Comparing minibinder mutants against a SnoaL-like protein

The target was a SnoaL-like domain-containing protein from Sphingomonadaceae.

Target sequence: MVRTQALEVIMSMYQSIGTASDRVMSALIAGLELEFGRGAGEALAHRFLEAEEADFRWDARVEERWIGAYESPDDDEFELDRIAICGRLDGKWFCATMLVDGDGNAHGMMGCRTFRSLVRARDAMLHAH

Starting binder, the first baseline: SWRESKRIWLERFQQLGREEEAELKREGKSPELVELFRQFMARKTKRFGRALRVFLKELEKQQ

Predicted complex (target, then binder):
Amino acid sequence: MVRTQALEVIMSMYQSIGTASDRVMSALIAGLELEFGRGAGEALAHRFLEAEEADFRWDARVEERWIGAYESPDDDEFELDRIAICGRLDGKWFCATMLVDGDGNAHGMMGCRTFRSLVRARDAMLHAH
Amino acid sequence: SWRESKRIWLERFQQLGREEEAELKREGKSPELVELFRQFMARKTKRFGRALRVFLKELEKQQ
Repeated sequence: MVRTQALEVIMSMYQSIGTASDRVMSALIAGLELEFGRGAGEALAHRFLEAEEADFRWDARVEERWIGAYESPDDDEFELDRIAICGRLDGKWFCATMLVDGDGNAHGMMGCRTFRSLVRARDAMLHAH
Repeated sequence: SWRESKRIWLERFQQLGREEEAELKREGKSPELVELFRQFMARKTKRFGRALRVFLKELEKQQ
């Protein structure tokens, strides 16, 4: 009984935080659509989901291989590295190429392939260029 | 420029977060919940900044 009540309190707190966060996001999207037009919210949400996936893949990596420096033709703001990774997420092995800054933050993901085994994912990582 | 637009919209996101934090306090939410909200929004801010960068750069290319 006491353990059940503690879980209910914890879940209620996370639900409240989620609701408050959603209100913030809704207000921001409304402002973006006023400035950039309808569809701006959907486009930004898509980019947010891509950023989340990159973070999830980066956190799920089990091996990594530095490929080289990333030279952005359009942006000199960040010094980024191209790092190939393999890992496991949602019960599947994967390989992806990540753009990572000097503090270890993922800034982007250039492709992701899933595999049935670590051996295959690792092989893909080792041949990434 | 997309960099200036990103800065403006990221600041607006952070301001909306502070306003929501103040609302949670006015509703009598526990200090523990308010602190968790701050931490949650800080992590979301980082992801939102990355998403804004991509989004705004795409808009600039269409010009």

Every structure and outcome here reflects a computed view of the interface, not a laboratory measurement.

The first mutant, L56->A with K57->A, underperformed the baseline in silico. On the binder's second helix, L56 had rested against target F36 and K57 had formed a salt bridge with target D75. Neither alanine kept a steady contact, and binder F55 also lost target F36. The methyl groups were probably too short to reach either partner.

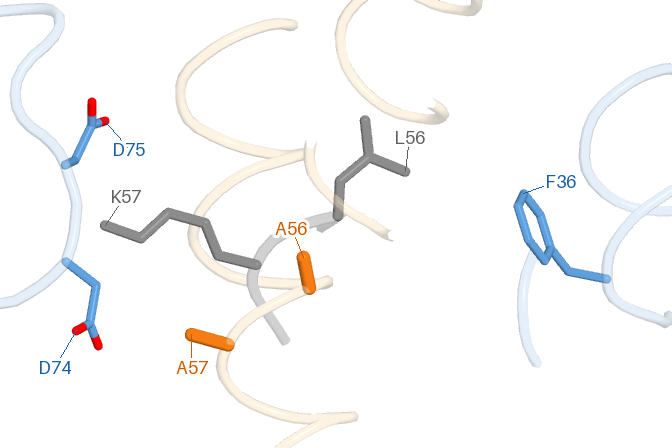
L56->A and K57->A near target F36, D74 and D75, with old side chains in gray, new ones in orange and target residues in blue. These views use one predicted model apiece and draw its polar contacts as dashes; the text counts only contacts that most of the models share.

Pairing L16->V with K44->F was predicted to be damaging. In the first helix, the shorter valine gave up target A27 and L28 for V24. In the second, phenylalanine kept the lysine's contact with target F48 and added M25. That extra nonpolar contact may not have repaid the lost leucine packing, though either mutation could have been responsible.

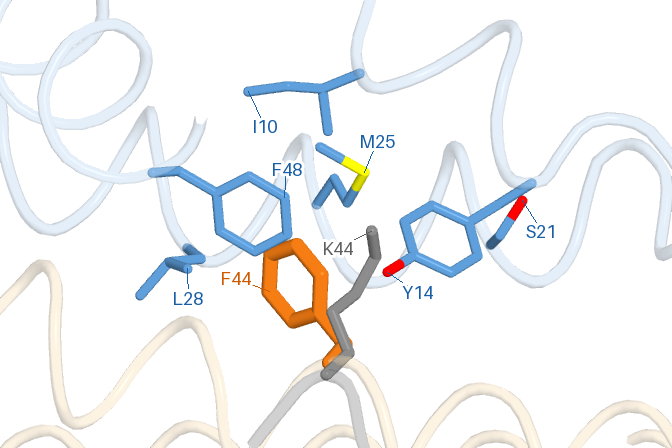
K44->F among target residues including S21, M25, L28 and F48.

The charge reversals R3->E and E20->K were predicted to be severely damaging. Binder R3 had paired with target D75, and binder E20 with target R23, but the mutant could not be placed reliably on the target. Repulsion is a plausible cause, since each reversal would put like charges where a salt bridge had been.

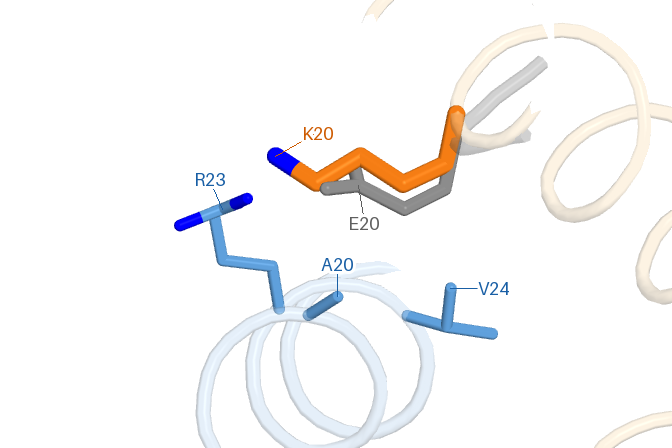
E20->K laid onto the baseline's pose, beside target A20, R23 and V24.

With M41->R and R53->N, both in the second helix, the binder underperformed in silico. M41 had lain against target S21 and V24, while R53 had touched target F78 and hydrogen-bonded to H107. Neither replacement held a steady contact. Arginine's charge may have suited the methionine's site poorly, and asparagine may have lacked reach.

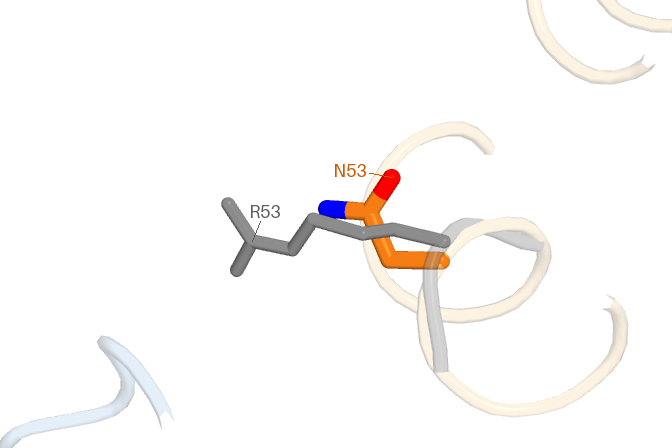
R53->N, with the old binder laid onto the new pose and no target residue near enough to draw.

A51->W with L59->Y was predicted to be tolerated, leaving the baseline in place. The tryptophan spread across target L32, A43, L44 and R47, where alanine had met R47 and F48, and tyrosine kept the leucine's contact with target F36. However, binder R50 lost target A106 and H107, and binder L52 lost target L44. The added bulk seemed to trade some contacts for others.

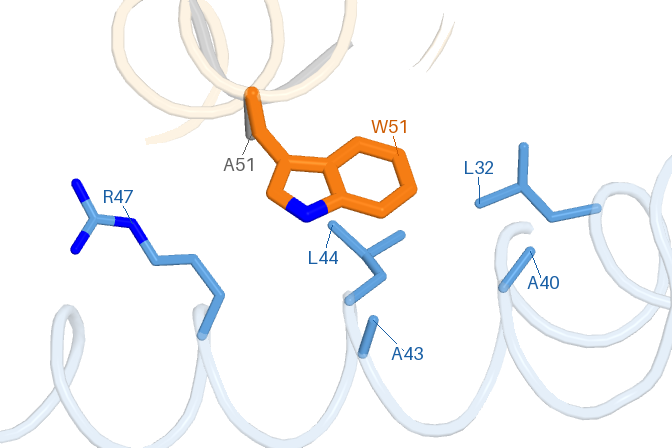
A51->W near target L32, A43, L44 and R47, with the old binder laid onto the new pose.

Two first-helix mutations, W2->Y and W9->F, together underperformed in silico. W9 had covered target L28, G31, L32, E35 and F36, whereas the smaller ring reached only L32 and F36. Binder F55 lost target F36 as well. W2 had merely grazed target D75 and E77, and its replacement made no lasting contact.

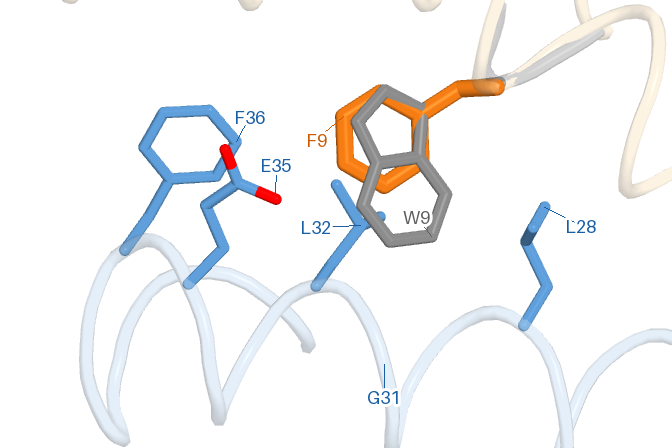
W9->F beside target L28, G31, L32, E35 and F36.

When W9->F was combined with T45->E instead, the mutant roughly matched the baseline in silico and was not kept. This time F9 touched target L32, E35 and F36, while binder L16 gained target V24 and binder F55 gained target L32. Position 45 stayed off the interface. Phenylalanine could evidently serve at position 9, with the outcome depending on the accompanying mutation.

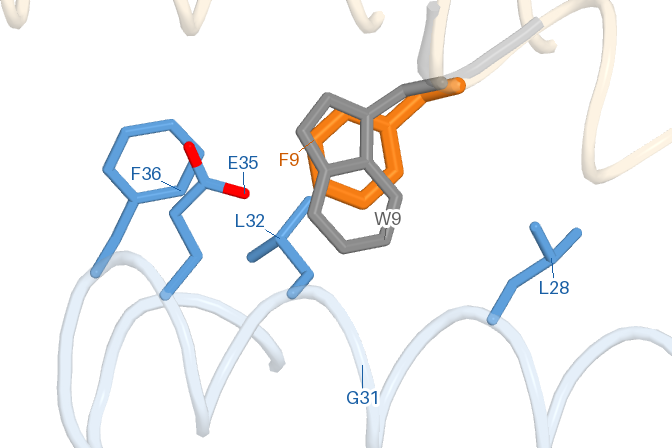
W9->F in the mutant carrying T45->E, with target L28, G31, L32, E35 and F36.

The combination of W9->N and K57->F was predicted to be damaging. Asparagine replaced the tryptophan's broad packing with a hydrogen bond to target E35. At position 57, the salt bridge to target D75 gave way to a glancing contact with P73. A small polar group probably covered the nonpolar patch poorly, although the lost charge pair may also have mattered.

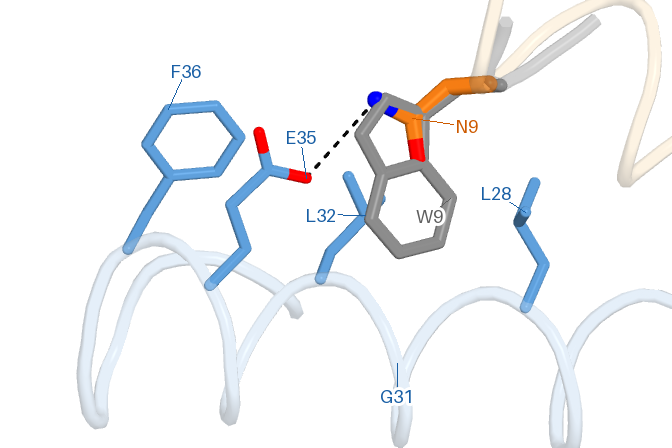
W9->N with target L28, G31, L32, E35 and F36.

The mutant carrying E23->R and R47->I outperformed the baseline in silico and replaced it. Isoleucine surrendered salt bridges to target E52 and D55 but nestled against target F48, A51, E52 and D55. Meanwhile, binder R43 formed salt bridges with target D55 and D59, so packing and charge pairing may have been usefully divided between neighbors on the helix. The binder's new R23 lay against the target's own R23, a like-charge contact that does not explain the gain.

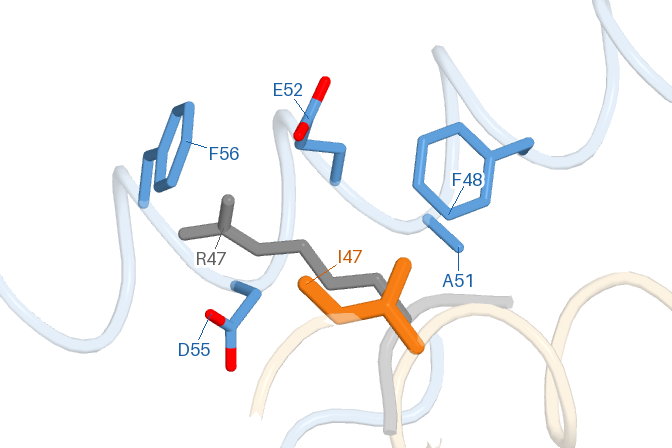
Binder R47->I beside target F48, A51, E52, D55 and F56.

F40->E with K61->R was predicted to be advantageous, and both were carried forward. Glutamate kept the phenylalanine's contact with target I17 but left S21, which now hydrogen-bonded to binder K44. Binder R43 exchanged target D55 for E52, and position 61 had no steady contact before or after. Removing the ring may have let nearby polar groups settle better, but the contacts gave no clear explanation.

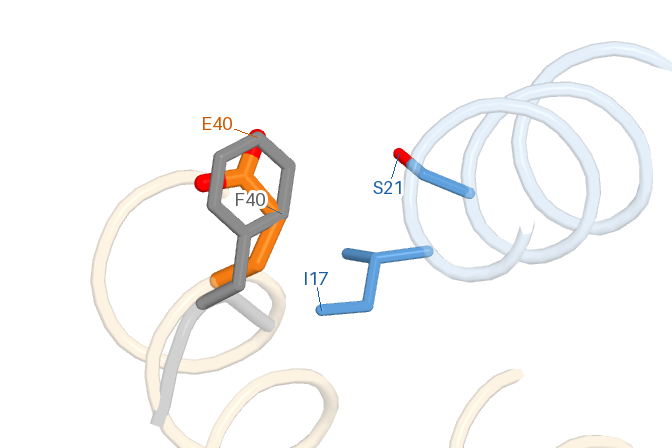
F40->E next to target I17 and S21.

Against this new baseline, L36->F with E58->K underperformed in silico. The phenylalanine retained target I17 and added Y14, while position 58 switched its salt bridge from target R47 to D74. Other contacts formed, but binder R50 lost its pairing with target D55 and binder F55 lost target A43. Those losses along the second helix may have outweighed the gains.

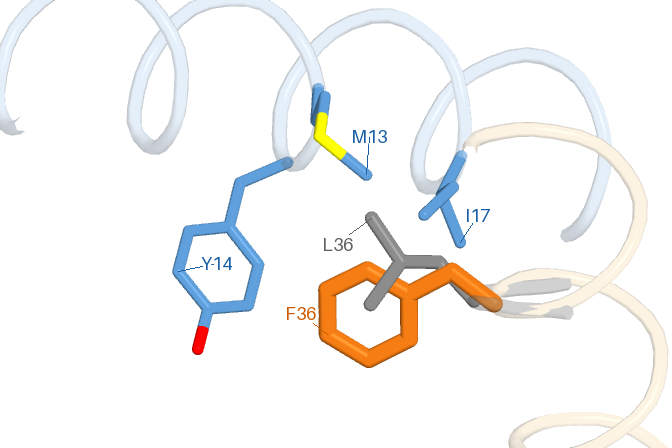
L36->F near target M13, Y14 and I17.

Introducing F13->R and F55->D made the binder underperform by a wide margin in silico, with no dependable pose. Binder F13 had sat on target V24 and L28, and F55 on target F36, A40, A43 and L44. Burying charges against such nonpolar surfaces means stripping away their water without supplying partners, a likely reason for the result. Neither mutation was tested alone.

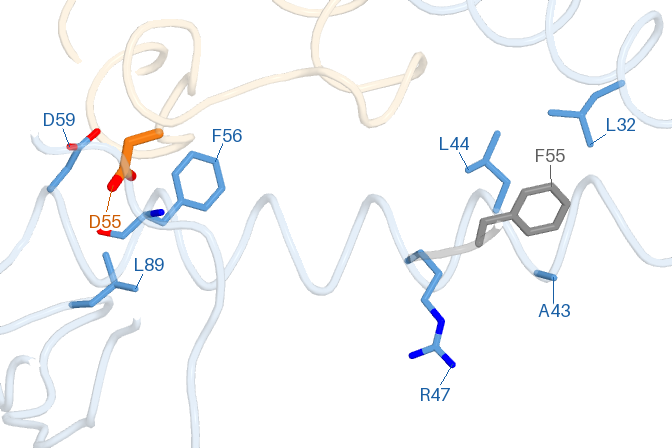
F55->D laid onto the baseline's pose, with target residues including L32, A43, L44 and R47.

Together, F48->M and R50->K were predicted to be advantageous, and this mutant became the baseline. Methionine preserved the ring's contacts with target L28, L44 and F48 and also reached M25. Lysine kept the salt bridge to target D55 and the hydrogen bond to the A106 backbone, but no longer packed against A106 or H107. A flexible methionine may have fitted the nonpolar surface better, though the credit belongs to the pair.

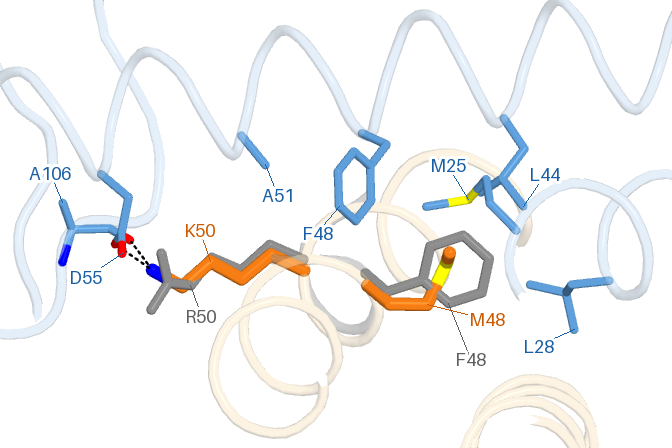
Binder F48->M and R50->K with target M25, L28, L44, F48, D55 and A106.

R3->K with F55->I performed about as well as the baseline in silico and was set aside. Lysine lost the arginine's salt bridge, by now made with target E77. Isoleucine kept target A43 and L44, left F36 and A40, and gained R47. This suggested that position 55 could manage without an aromatic ring if it stayed hydrophobic.

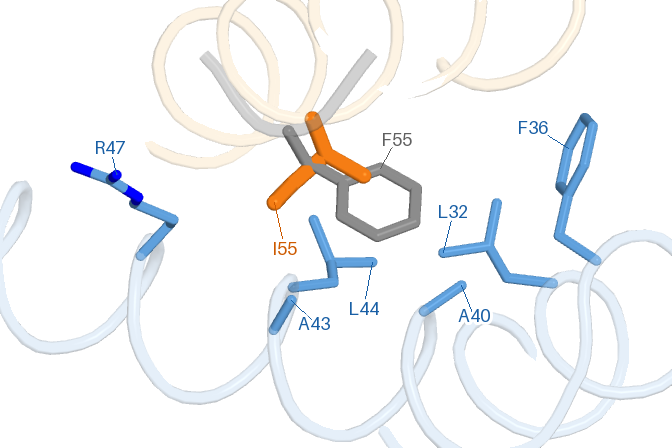
F55->I among target F36, A40, A43, L44 and R47.

The mutations L33->V and L59->I, at opposite ends of the second helix, were predicted to be tolerated but were not adopted. Valine held on to target M13 while losing I17, and isoleucine met target F36 just as leucine had. Both sites appeared to accept modest changes in nonpolar shape.

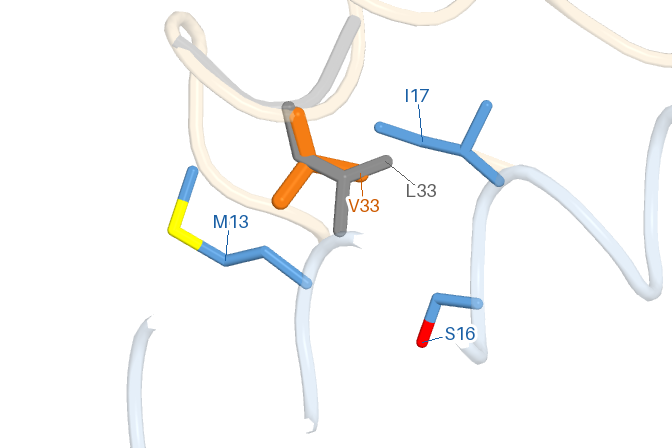
L33->V beside target M13, S16 and I17.

Combining R53->H with F55->M made little difference in silico, so the baseline stood. Histidine exchanged a salt bridge with target D76 for packing against F78. Methionine retained target A43 and L44 and picked up L32 in place of F36 and A40. Again, another hydrophobic side chain seemed able to stand in at position 55.

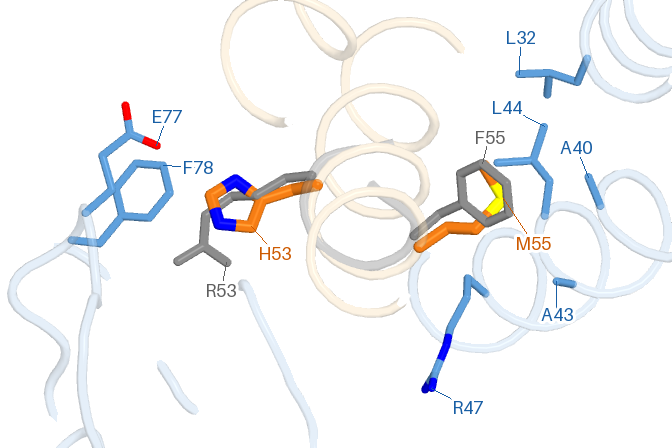
F55->M and R53->H with target residues including L32, A43, L44 and F78.

A mutant with W2->K and K46->Y came out level with the baseline in silico and was not carried forward. Position 2 lost its faint contact with target E77. K46 had only brushed target D55 and N105, whereas tyrosine hydrogen-bonded to N105 in a loop. Such a peripheral bond may add little, since water can satisfy the same groups.

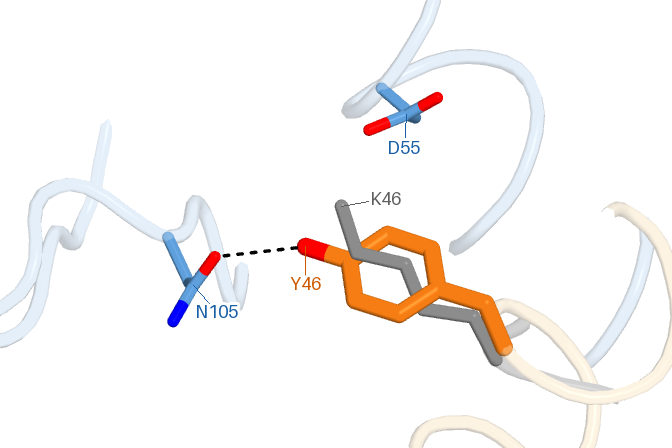
K46->Y near target D55 and N105.

L33->I with L36->R was predicted to be tolerated, without displacing the baseline. Like valine before it, isoleucine touched target M13 but not I17. Arginine maintained the contact between position 36 and target I17, perhaps through the nonpolar stem of its side chain while the charged tip stayed in water.

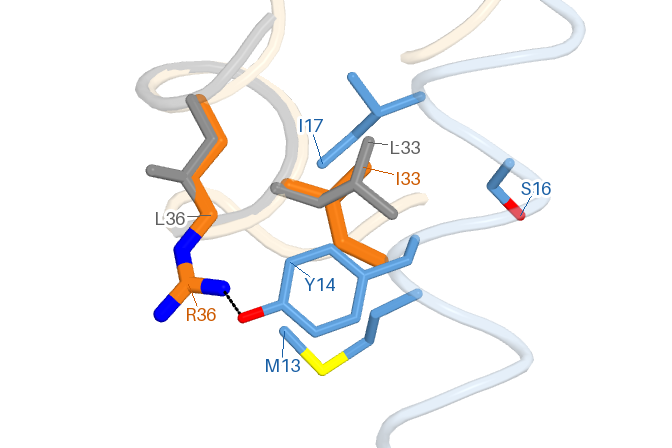
L33->I and L36->R beside target M13, Y14, S16 and I17.

The pair L56->M and R61->N was neutral in silico and was not retained. Methionine took over the leucine's contact with target F36, although binder F55 lost that residue. Asparagine dropped the salt bridge that R61 made with target D74 in this baseline, suggesting that this charge pair near the binder's end was dispensable.

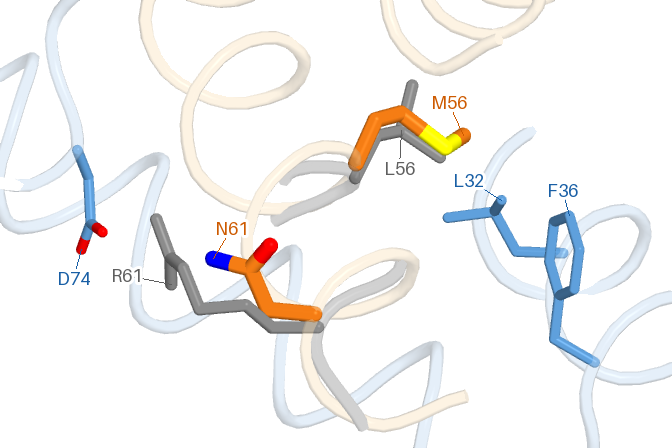
L56->M and R61->N with target L32, F36 and D74.

The best design overall carried E23->R, F40->E, R47->I, F48->M, R50->K and K61->R. It far outperformed the starting binder in silico, and its interface was predicted with confidence.

Final sequence: SWRESKRIWLERFQQLGREEEARLKREGKSPELVELFRQEMARKTKIMGKALRVFLKELERQQ

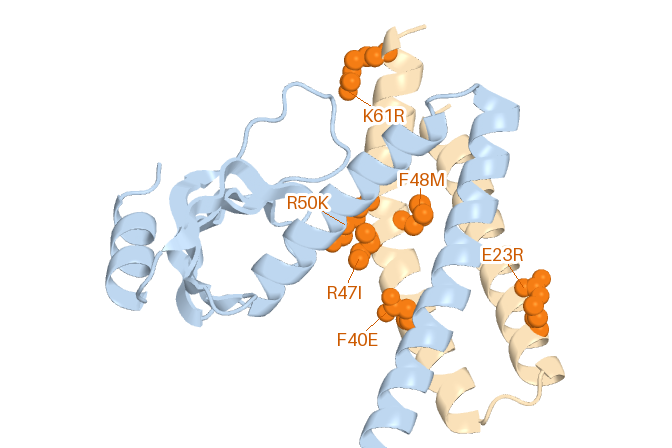
The final complex, with the target in pale blue, the binder in pale orange and side chains that differ from the start as orange spheres.

Overall, the predictions favored a hydrophobic face spanning both binder helices. On the first, W9, F13 and L16 covered the target from V24 to F36, and position 9 fared best with an aromatic ring. On the second, M41, I47, M48, L52 and F55 met a surface including target V24, M25, L28, L44 and F48, while binder L56 and L59 leaned on target F36. Isoleucine at 47 and methionine at 48 each arrived in an advantageous pair, as did glutamate at 40. Position 55 accepted phenylalanine, isoleucine or methionine, and positions 33, 56 and 59 allowed similar nonpolar substitutes.

Around that face, the predictions favored complementary charges: binder E20 and E58 opposite target R23 and R47, binder R43 and K50 opposite target E52 and D55, and binder K57 toward the target's acidic loop around D76. Because mutations came in pairs, individual blame remained uncertain. Still, the predictions disfavored mutants that put charges at binder positions 13, 41 or 55, reversed the acids at 20 or 58, or cut the side chains at 9, 16 or 56 down to small ones.